The target is a cobalamin biosynthesis protein from Bacillales.

Target sequence: MNLSTVSTHFLLCNGNSCTKNGAESVTESMRSTIKSCQLHTQIHTTKTLCNGQCKKGPIVIEYPKGVWYQQMTPELAVDLIQAKRDQKPFIKNRLYTYVNDCFRVEK

Starting minibinder sequence: GLFDESLSPKEQLIEAIEIAREEIEERLRGKDVEEARRILRRLEEMKEDIARRAFSEKSGDQMELDKFYHNFWTSYMELREILRSQ

Predicted complex (target, then binder):
């Protein structure tokens, strides 16, 4: 694995509750879109367990920004990756931003 | 194909830290960049701390793992910037 080309790492919640809410489809959509946008050397993904927010799932977390996205869908995953490709902000469905060891609520 | 899917999220993070440290240590060979060496020490301490933890399926444990992922990537990106700007 070559970390030196990576700019973004997504954690994709795939705990049992998030899986029942479609997290596997979100994961598949995100990974296929990363590949089709030719971003696979710049964006990593990791499937994780439940982080306590599964009622608002599927949860996707973006690093190093520290943004948590709630209620993700396959379509929103496509939009998120396309926004990264186009260097545009993606402001939909933000739940928290992790800054200075604290979670700040997004409203 | 990015991380080895047979590894747990904890194991993937430990592996990422090891790869990053090896890369940065090689790039620092023969150089006196004190700030980068401090960050490398923090990454080693982080790896050791992560290795001692079980990270059960409790939500508090998984949120703690998420914080370690955040701290790793911010430290690693800082290291890459230091080496780019020297």
């Amino acid at each position: 694995m070559n970390l030196s080309t990576v700019s973004t790492h997504f954690l994709l919640c795939n705990g049992n509750s998030c899986t029942k809410n479609g997290a596997e489809s979100v994961t598949e959509s995100m990974r296929s879109t990363i590949k089709s946008c030719q971003l696979h050397t710049q964006i990593h993904t990791t499937k994780t367990l439940c982080n306590g927010q599964c009622k608002k799932g599927p949860i996707v977390i973006e690093y190093p920004k520290g943004v948590w996205y709630q209620q993700m869908t396959p379509e929103l995953a496509v939009d998120l990756i396309q926004a990264k490709r186009d260097q545009k902000p993606f402001i939909k469905n933000r739940l928290y931003t992790y800054v200075n060891d604290c979670f700040r609520v997004e409203k | 194909g990015l991380f080895d899917e047979s590894l747990s999220p904890k194991e993937q993070l430990i592996e990422a830290i090891e790869i990053a440290r090896e890369e940065i240590e090689e790039r620092l060979r023969g150089k006196d960049v004190e700030e980068a060496r401090r960050i490398l020490r923090r990454l080693e301490e982080m790896k050791e701390d992560i290795a001692r933890r079980a990270f059960s399926e409790k939500s508090g444990d998984q949120m703690e793992l998420d914080k370690f992922y955040h701290n790793f990537w911010t430290s690693y990106m800082e290291l890459r910037e230091i080496l780019r700007s020297q």

All structures and outcomes described here are computed predictions, and none has been checked in the lab.

The first candidate carries the substitution L2N, which is predicted to be advantageous. In the binder's N-terminal loop, leucine rests against the target's H44, whereas asparagine hydrogen-bonds to both the backbone and the side chain of the target's T45. A small amide probably suits the polar groups available along this strand. L2N becomes part of the parent sequence, the best design so far and the basis for further substitutions.

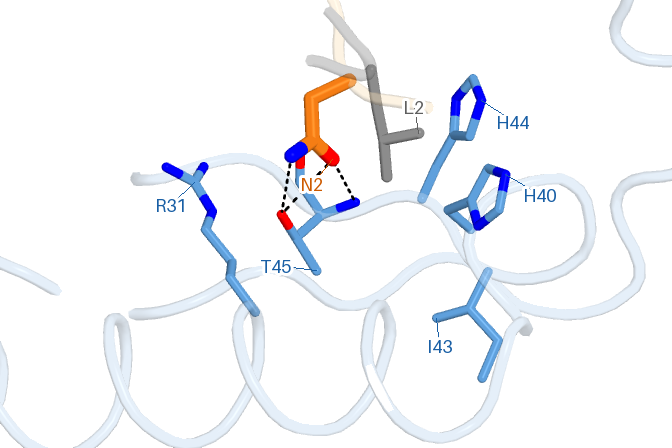
L2N beside target H44 and T45, with the old side chain in gray, the new one in orange and target residues in blue. Throughout, dashed lines are the polar contacts of just the one model drawn; some don't hold up in repeat predictions, and the text doesn't count them.

Pairing E23A in helix 1 with M77A in helix 3 is predicted to be severely damaging. The binder's E23 only grazes target S4, but M77 lies against target S7 and P64, and neither alanine keeps a steady contact. Losing the methionine's bulk is the likelier cause, though the substitutions are not tested apart. Both are discarded.

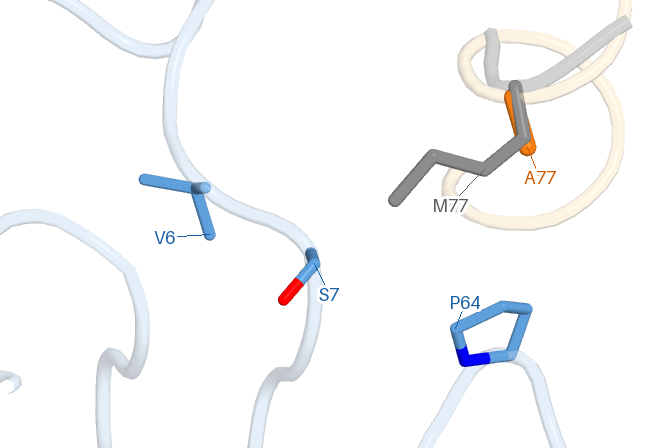
M77A near target V6, S7 and P64.

H70N and R80L, both in helix 3, are together predicted to be very damaging. In the parent sequence, H70 sits against target Y63 and Y98 and hydrogen-bonds to the backbone of P64, while R80 hydrogen-bonds to the target backbone at S4 and V6. The candidate cannot be placed reliably on the target, so its contacts are unknown. Leucine's side chain cannot donate hydrogen bonds and asparagine has no ring, either of which could matter.

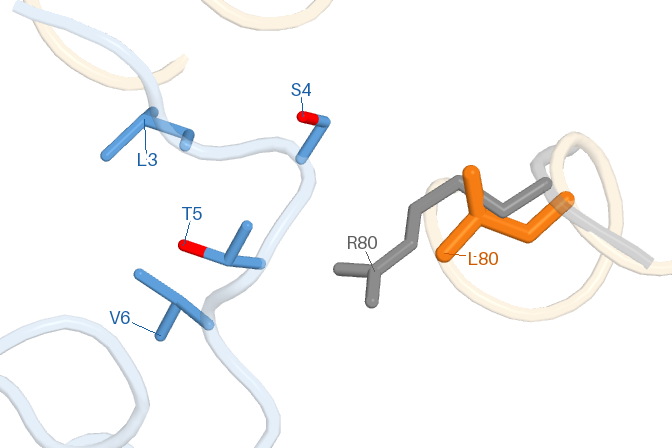
R80L laid onto the parent's pose, near target S4 and V6.

The combination of E5M and I19M is predicted to be strongly damaging. The binder's loop residue E5 forms a salt bridge with target R31, which uncharged methionine merely brushes. In helix 1, M19 meets target M1 and L3 just as isoleucine does, so suspicion falls mainly on the lost charge pair.

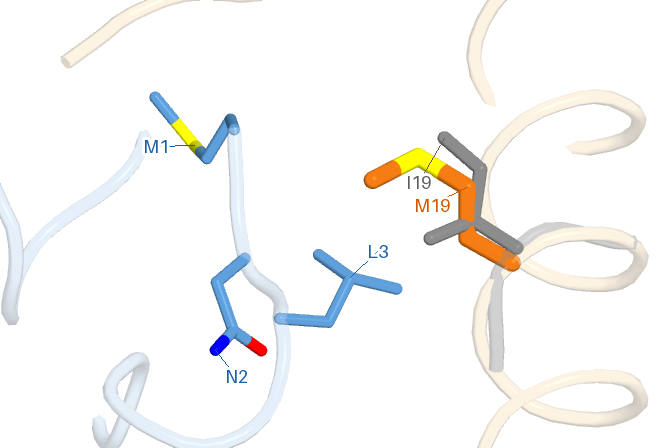
I19M alongside target M1, N2 and L3.

A candidate with H70K and R80Y is predicted to be severely damaging. It has no dependable bound arrangement to inspect. Lysine removes the ring that lies against target Y63 and Y98, and tyrosine is probably a poor substitute for arginine's flexible reach to the target backbone at S4 and V6. Because these binder positions again change together, the blame cannot be divided.

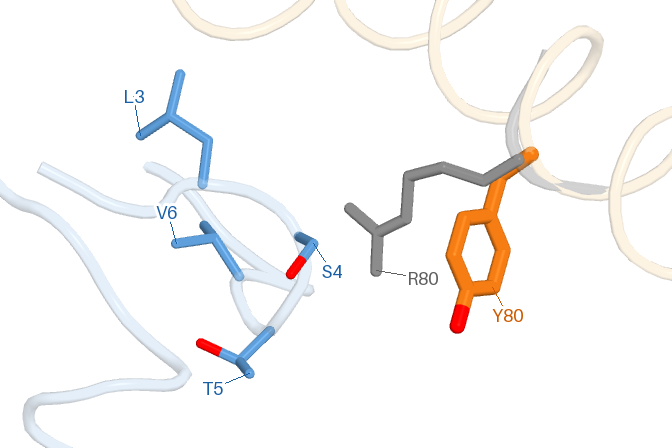
R80Y superimposed on the parent's pose, with target L3, S4, T5 and V6.

Introducing E5P with I19F is predicted to be highly damaging. Proline gives up the salt bridge to target R31. Phenylalanine keeps the contacts with target M1 and L3 and adds the target's N2, but nearby the binder's Y76 loses its hydrogen bond to the backbone of target S4, and R80 no longer presses against that serine. The larger ring may disturb the target's N-terminal segment, although the missing salt bridge is common to both candidates that replace E5.

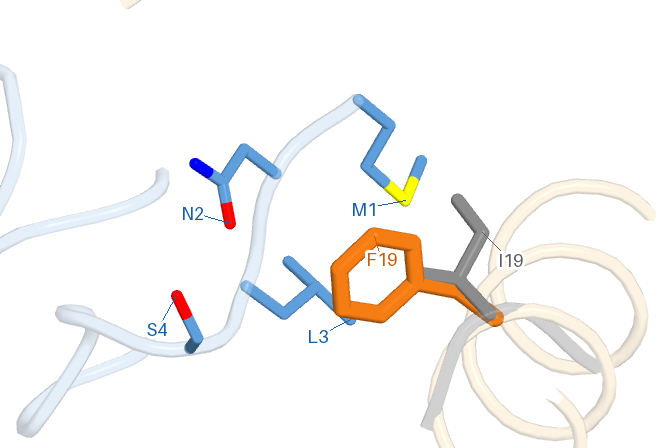
I19F next to target M1, N2, L3 and S4.

P9A in helix 1, combined with M77F in helix 3, is predicted to be advantageous. Proline touches target T46 and T48, while alanine keeps only T48. Phenylalanine takes over methionine's place against target S7 and P64, where a flat ring may fit well, as aromatic rings often do against proline.

Elsewhere, the binder's Q62 gains a hydrogen bond to target T48 and contact with L49, while its D66, H70 and W73 lose hydrogen bonds to target Y63, P64 and H9, respectively. This mixed exchange singles out neither substitution. Both join L2N in the parent sequence.

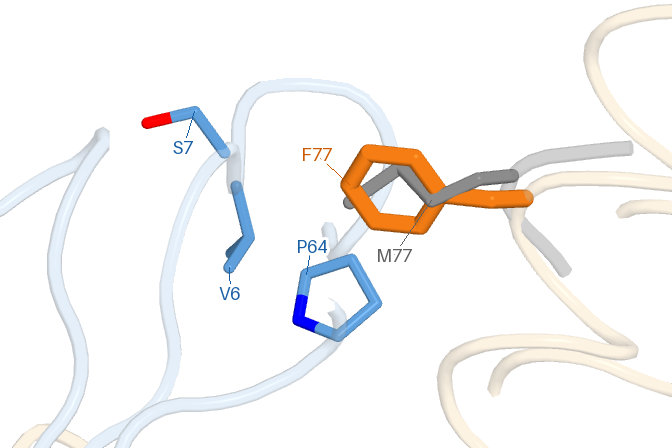
M77F beside target V6, S7 and P64.

Together, G1H and W73Q are predicted to be very damaging. The binder's terminal G1 has only a glancing contact with target H44, but W73 in helix 3 spans target V6, H9, Y63 and P64. No trustworthy pose emerges for the candidate. Glutamine cannot cover the surface that tryptophan does, which makes W73Q the more plausible culprit.

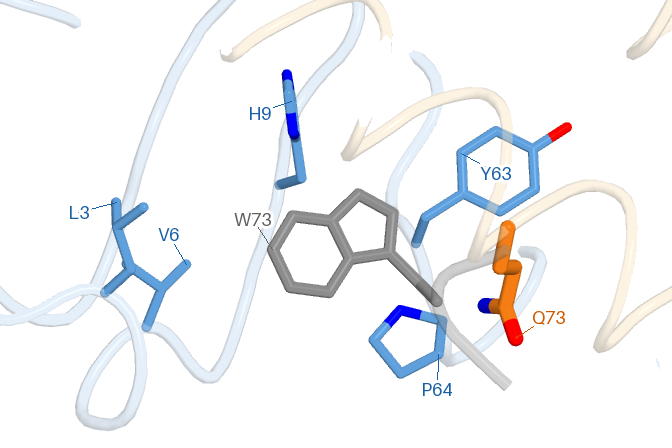
W73Q among target V6, H9, Y63 and P64.

On its own, L65K is predicted to be severely damaging. This helix 3 leucine hardly reaches target T48, yet with lysine the binder has no reliable placement, so direct contacts do not explain the result. Perhaps leucine supports the binder's own fold, or a charge is poorly accommodated so near the interface.

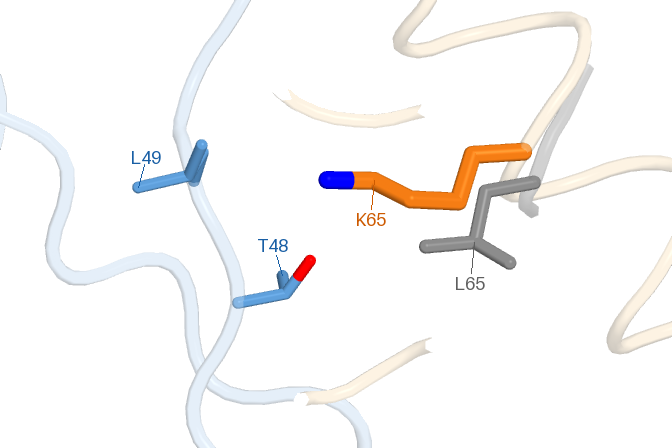
L65K laid onto the parent's pose, near target T48 and L49.

The pair N2S and F77V is predicted to be damaging. In the current parent sequence, the binder's N2 rests on target H44, whereas serine only skims M1, H44 and T45. Valine loses phenylalanine's contact with target S7 and scarcely reaches P64. Both replacements may simply be too short, and hydrogen bonds gained by the binder's H70, W73 and R80 do not make up the difference.

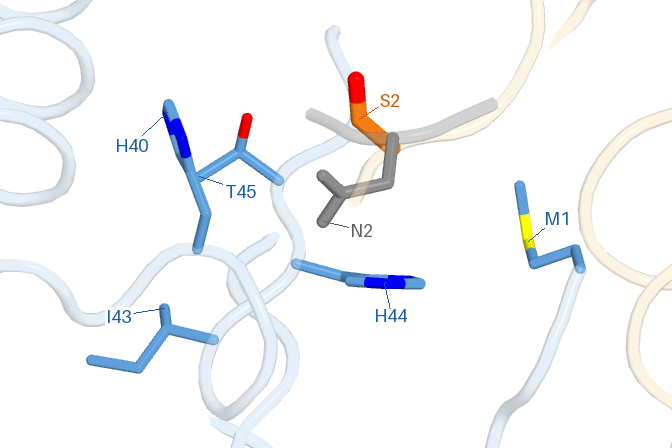
N2S near target M1, H44 and T45.

Two loop substitutions, F3H and E57I, are jointly predicted to be strongly damaging. Histidine loses the contact that F3 makes with target M1. The binder's E57 lies along target L49 and hydrogen-bonds to the backbone of C50, while isoleucine only grazes C50. The candidate thus gives up both nonpolar packing and a polar anchor, and either loss could contribute.

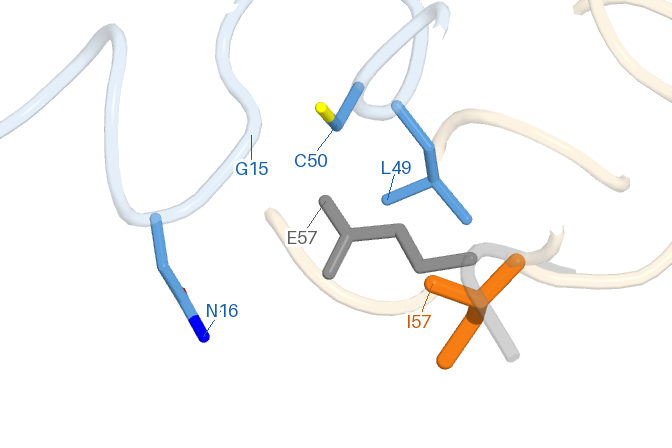
E57I beside target L49 and C50.

Changing neighbours in helix 3 with D66I and K67I is predicted to be advantageous. Like aspartate, I66 touches target I61 and W68 and hydrogen-bonds through its own backbone to Y63, and it also reaches target N51. I67 keeps lysine's contact with target Y98 but not with F103.

This part of the target is largely hydrophobic, so isoleucines probably avoid the cost of pulling charged groups away from water. The gain comes even though the binder's A9 and Q62 lose interactions with target T48. Both substitutions enter the parent sequence, their separate contributions unknown.

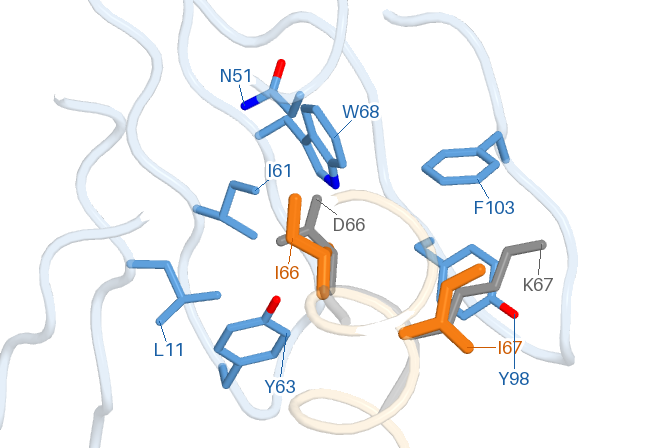
D66I and K67I with target N51, I61, Y63, W68, Y98 and F103.

E23L with E57M is predicted to be damaging. Leucine turns a marginal helix 1 position into a real contact with target L3, but the binder's Y76 and R80 lose their hydrogen bonds to the backbone of target S4. In the binder's loop, methionine only brushes target L49, which glutamate lies against. The added hydrophobic contact apparently does not cover these losses.

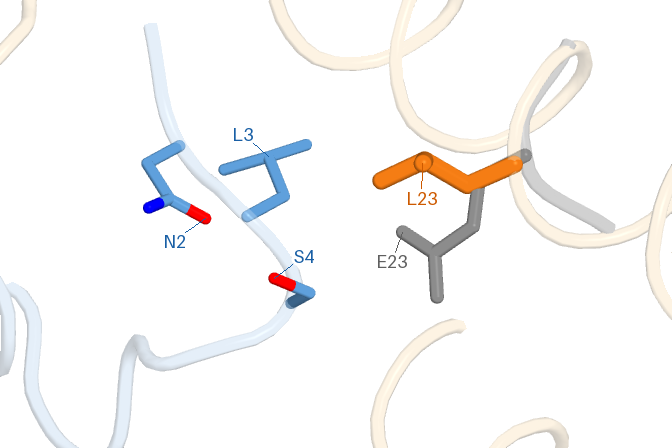
E23L near target N2, L3 and S4.

The single substitution R80E is predicted to be highly damaging. Arginine hydrogen-bonds to the target backbone at S4 and V6, whereas glutamate makes only faint contact with S4. Backbone carbonyls need a hydrogen-bond donor, which a carboxylate cannot supply, and that probably explains the result. Here the effect can be assigned to binder position 80 alone.

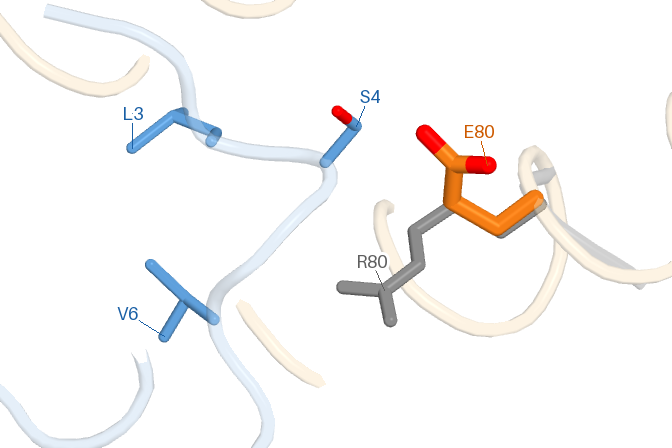
R80E alongside target L3, S4 and V6.

Combining Y69E and F72L in helix 3 is predicted to be severely damaging. The binder's Y69 covers target H9, L11 and Y63, and glutamate retains only L11. The light touch of F72 on target L3 disappears, and the binder's Q12 and Q62 also lose hydrogen bonds to target T46 and L49, respectively. Putting a charge where a ring meets a mostly nonpolar surface seems the main problem, though F72L may contribute.

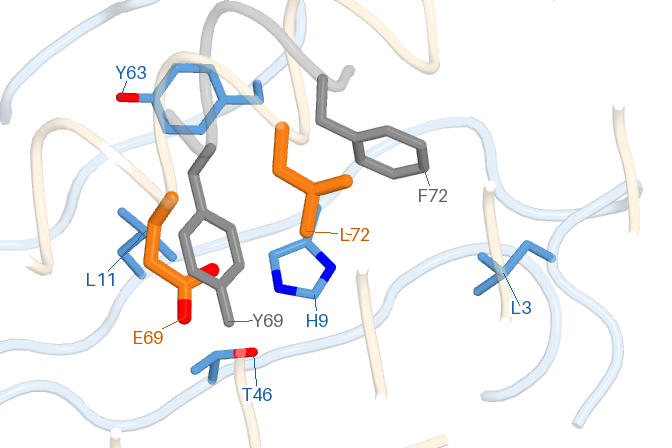
Y69E and F72L with target L3, H9, L11, T46 and Y63.

Q12N, in helix 1, is predicted to be very damaging. Glutamine both lies against target T46 and hydrogen-bonds to it, while asparagine hardly makes contact. The amide is the same but sits on a chain one carbon shorter, which suggests that reach matters here as much as chemistry.

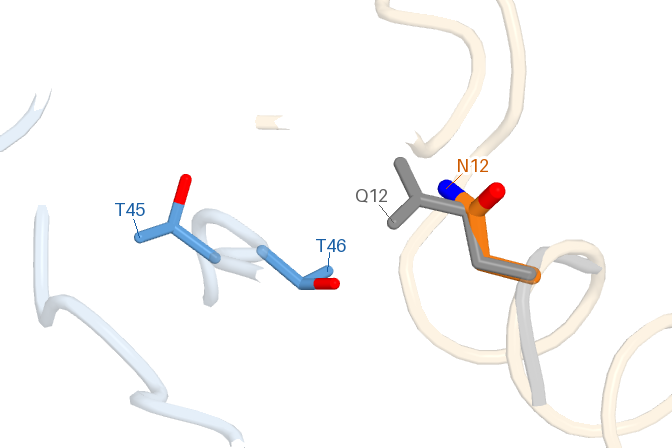
Q12N beside target T45 and T46.

The best design overall carries L2N, P9A, D66I, K67I and M77F. It is predicted to be far better than the starting minibinder, and its interface is modelled with confidence.

Final sequence: GNFDESLSAKEQLIEAIEIAREEIEERLRGKDVEEARRILRRLEEMKEDIARRAFSEKSGDQMELIIFYHNFWTSYFELREILRSQ

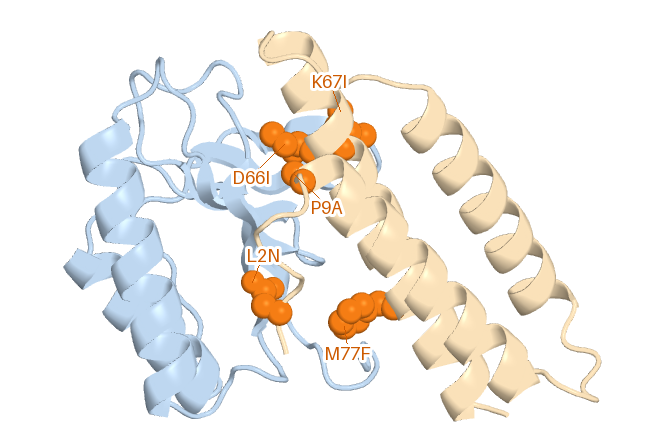
The whole final complex, with the target in pale blue, the binder in pale orange and side chains that differ from the start as orange spheres.

For this target, the predictions favor a binder helix that lays hydrophobic and aromatic side chains across the target's strands and adjoining loops. The binder's M63, I66 and I67 cover the patch formed by target I61, W68, Y98 and F103. The rings of binder Y69, H70 and W73 gather around target Y63, and a large side chain at position 77, such as phenylalanine, reaches target S7 and P64. Much of this evidence comes from paired substitutions, so the pattern is firmer than any one assignment.

Around that center, the predictions favor polar groups of suitable length and charge: asparagine at binder position 2 for target T45, glutamine at 12 for T46, and arginine at 80 for the backbone of S4 and V6. With less direct support, they also favor glutamate at 5 for target R31 and at 57 beside L49. They argue against shrinking the central aromatic side chains, placing lysine at 65, shortening Q12, reversing the charge at 80, or trading the peripheral polar anchors for hydrophobic residues.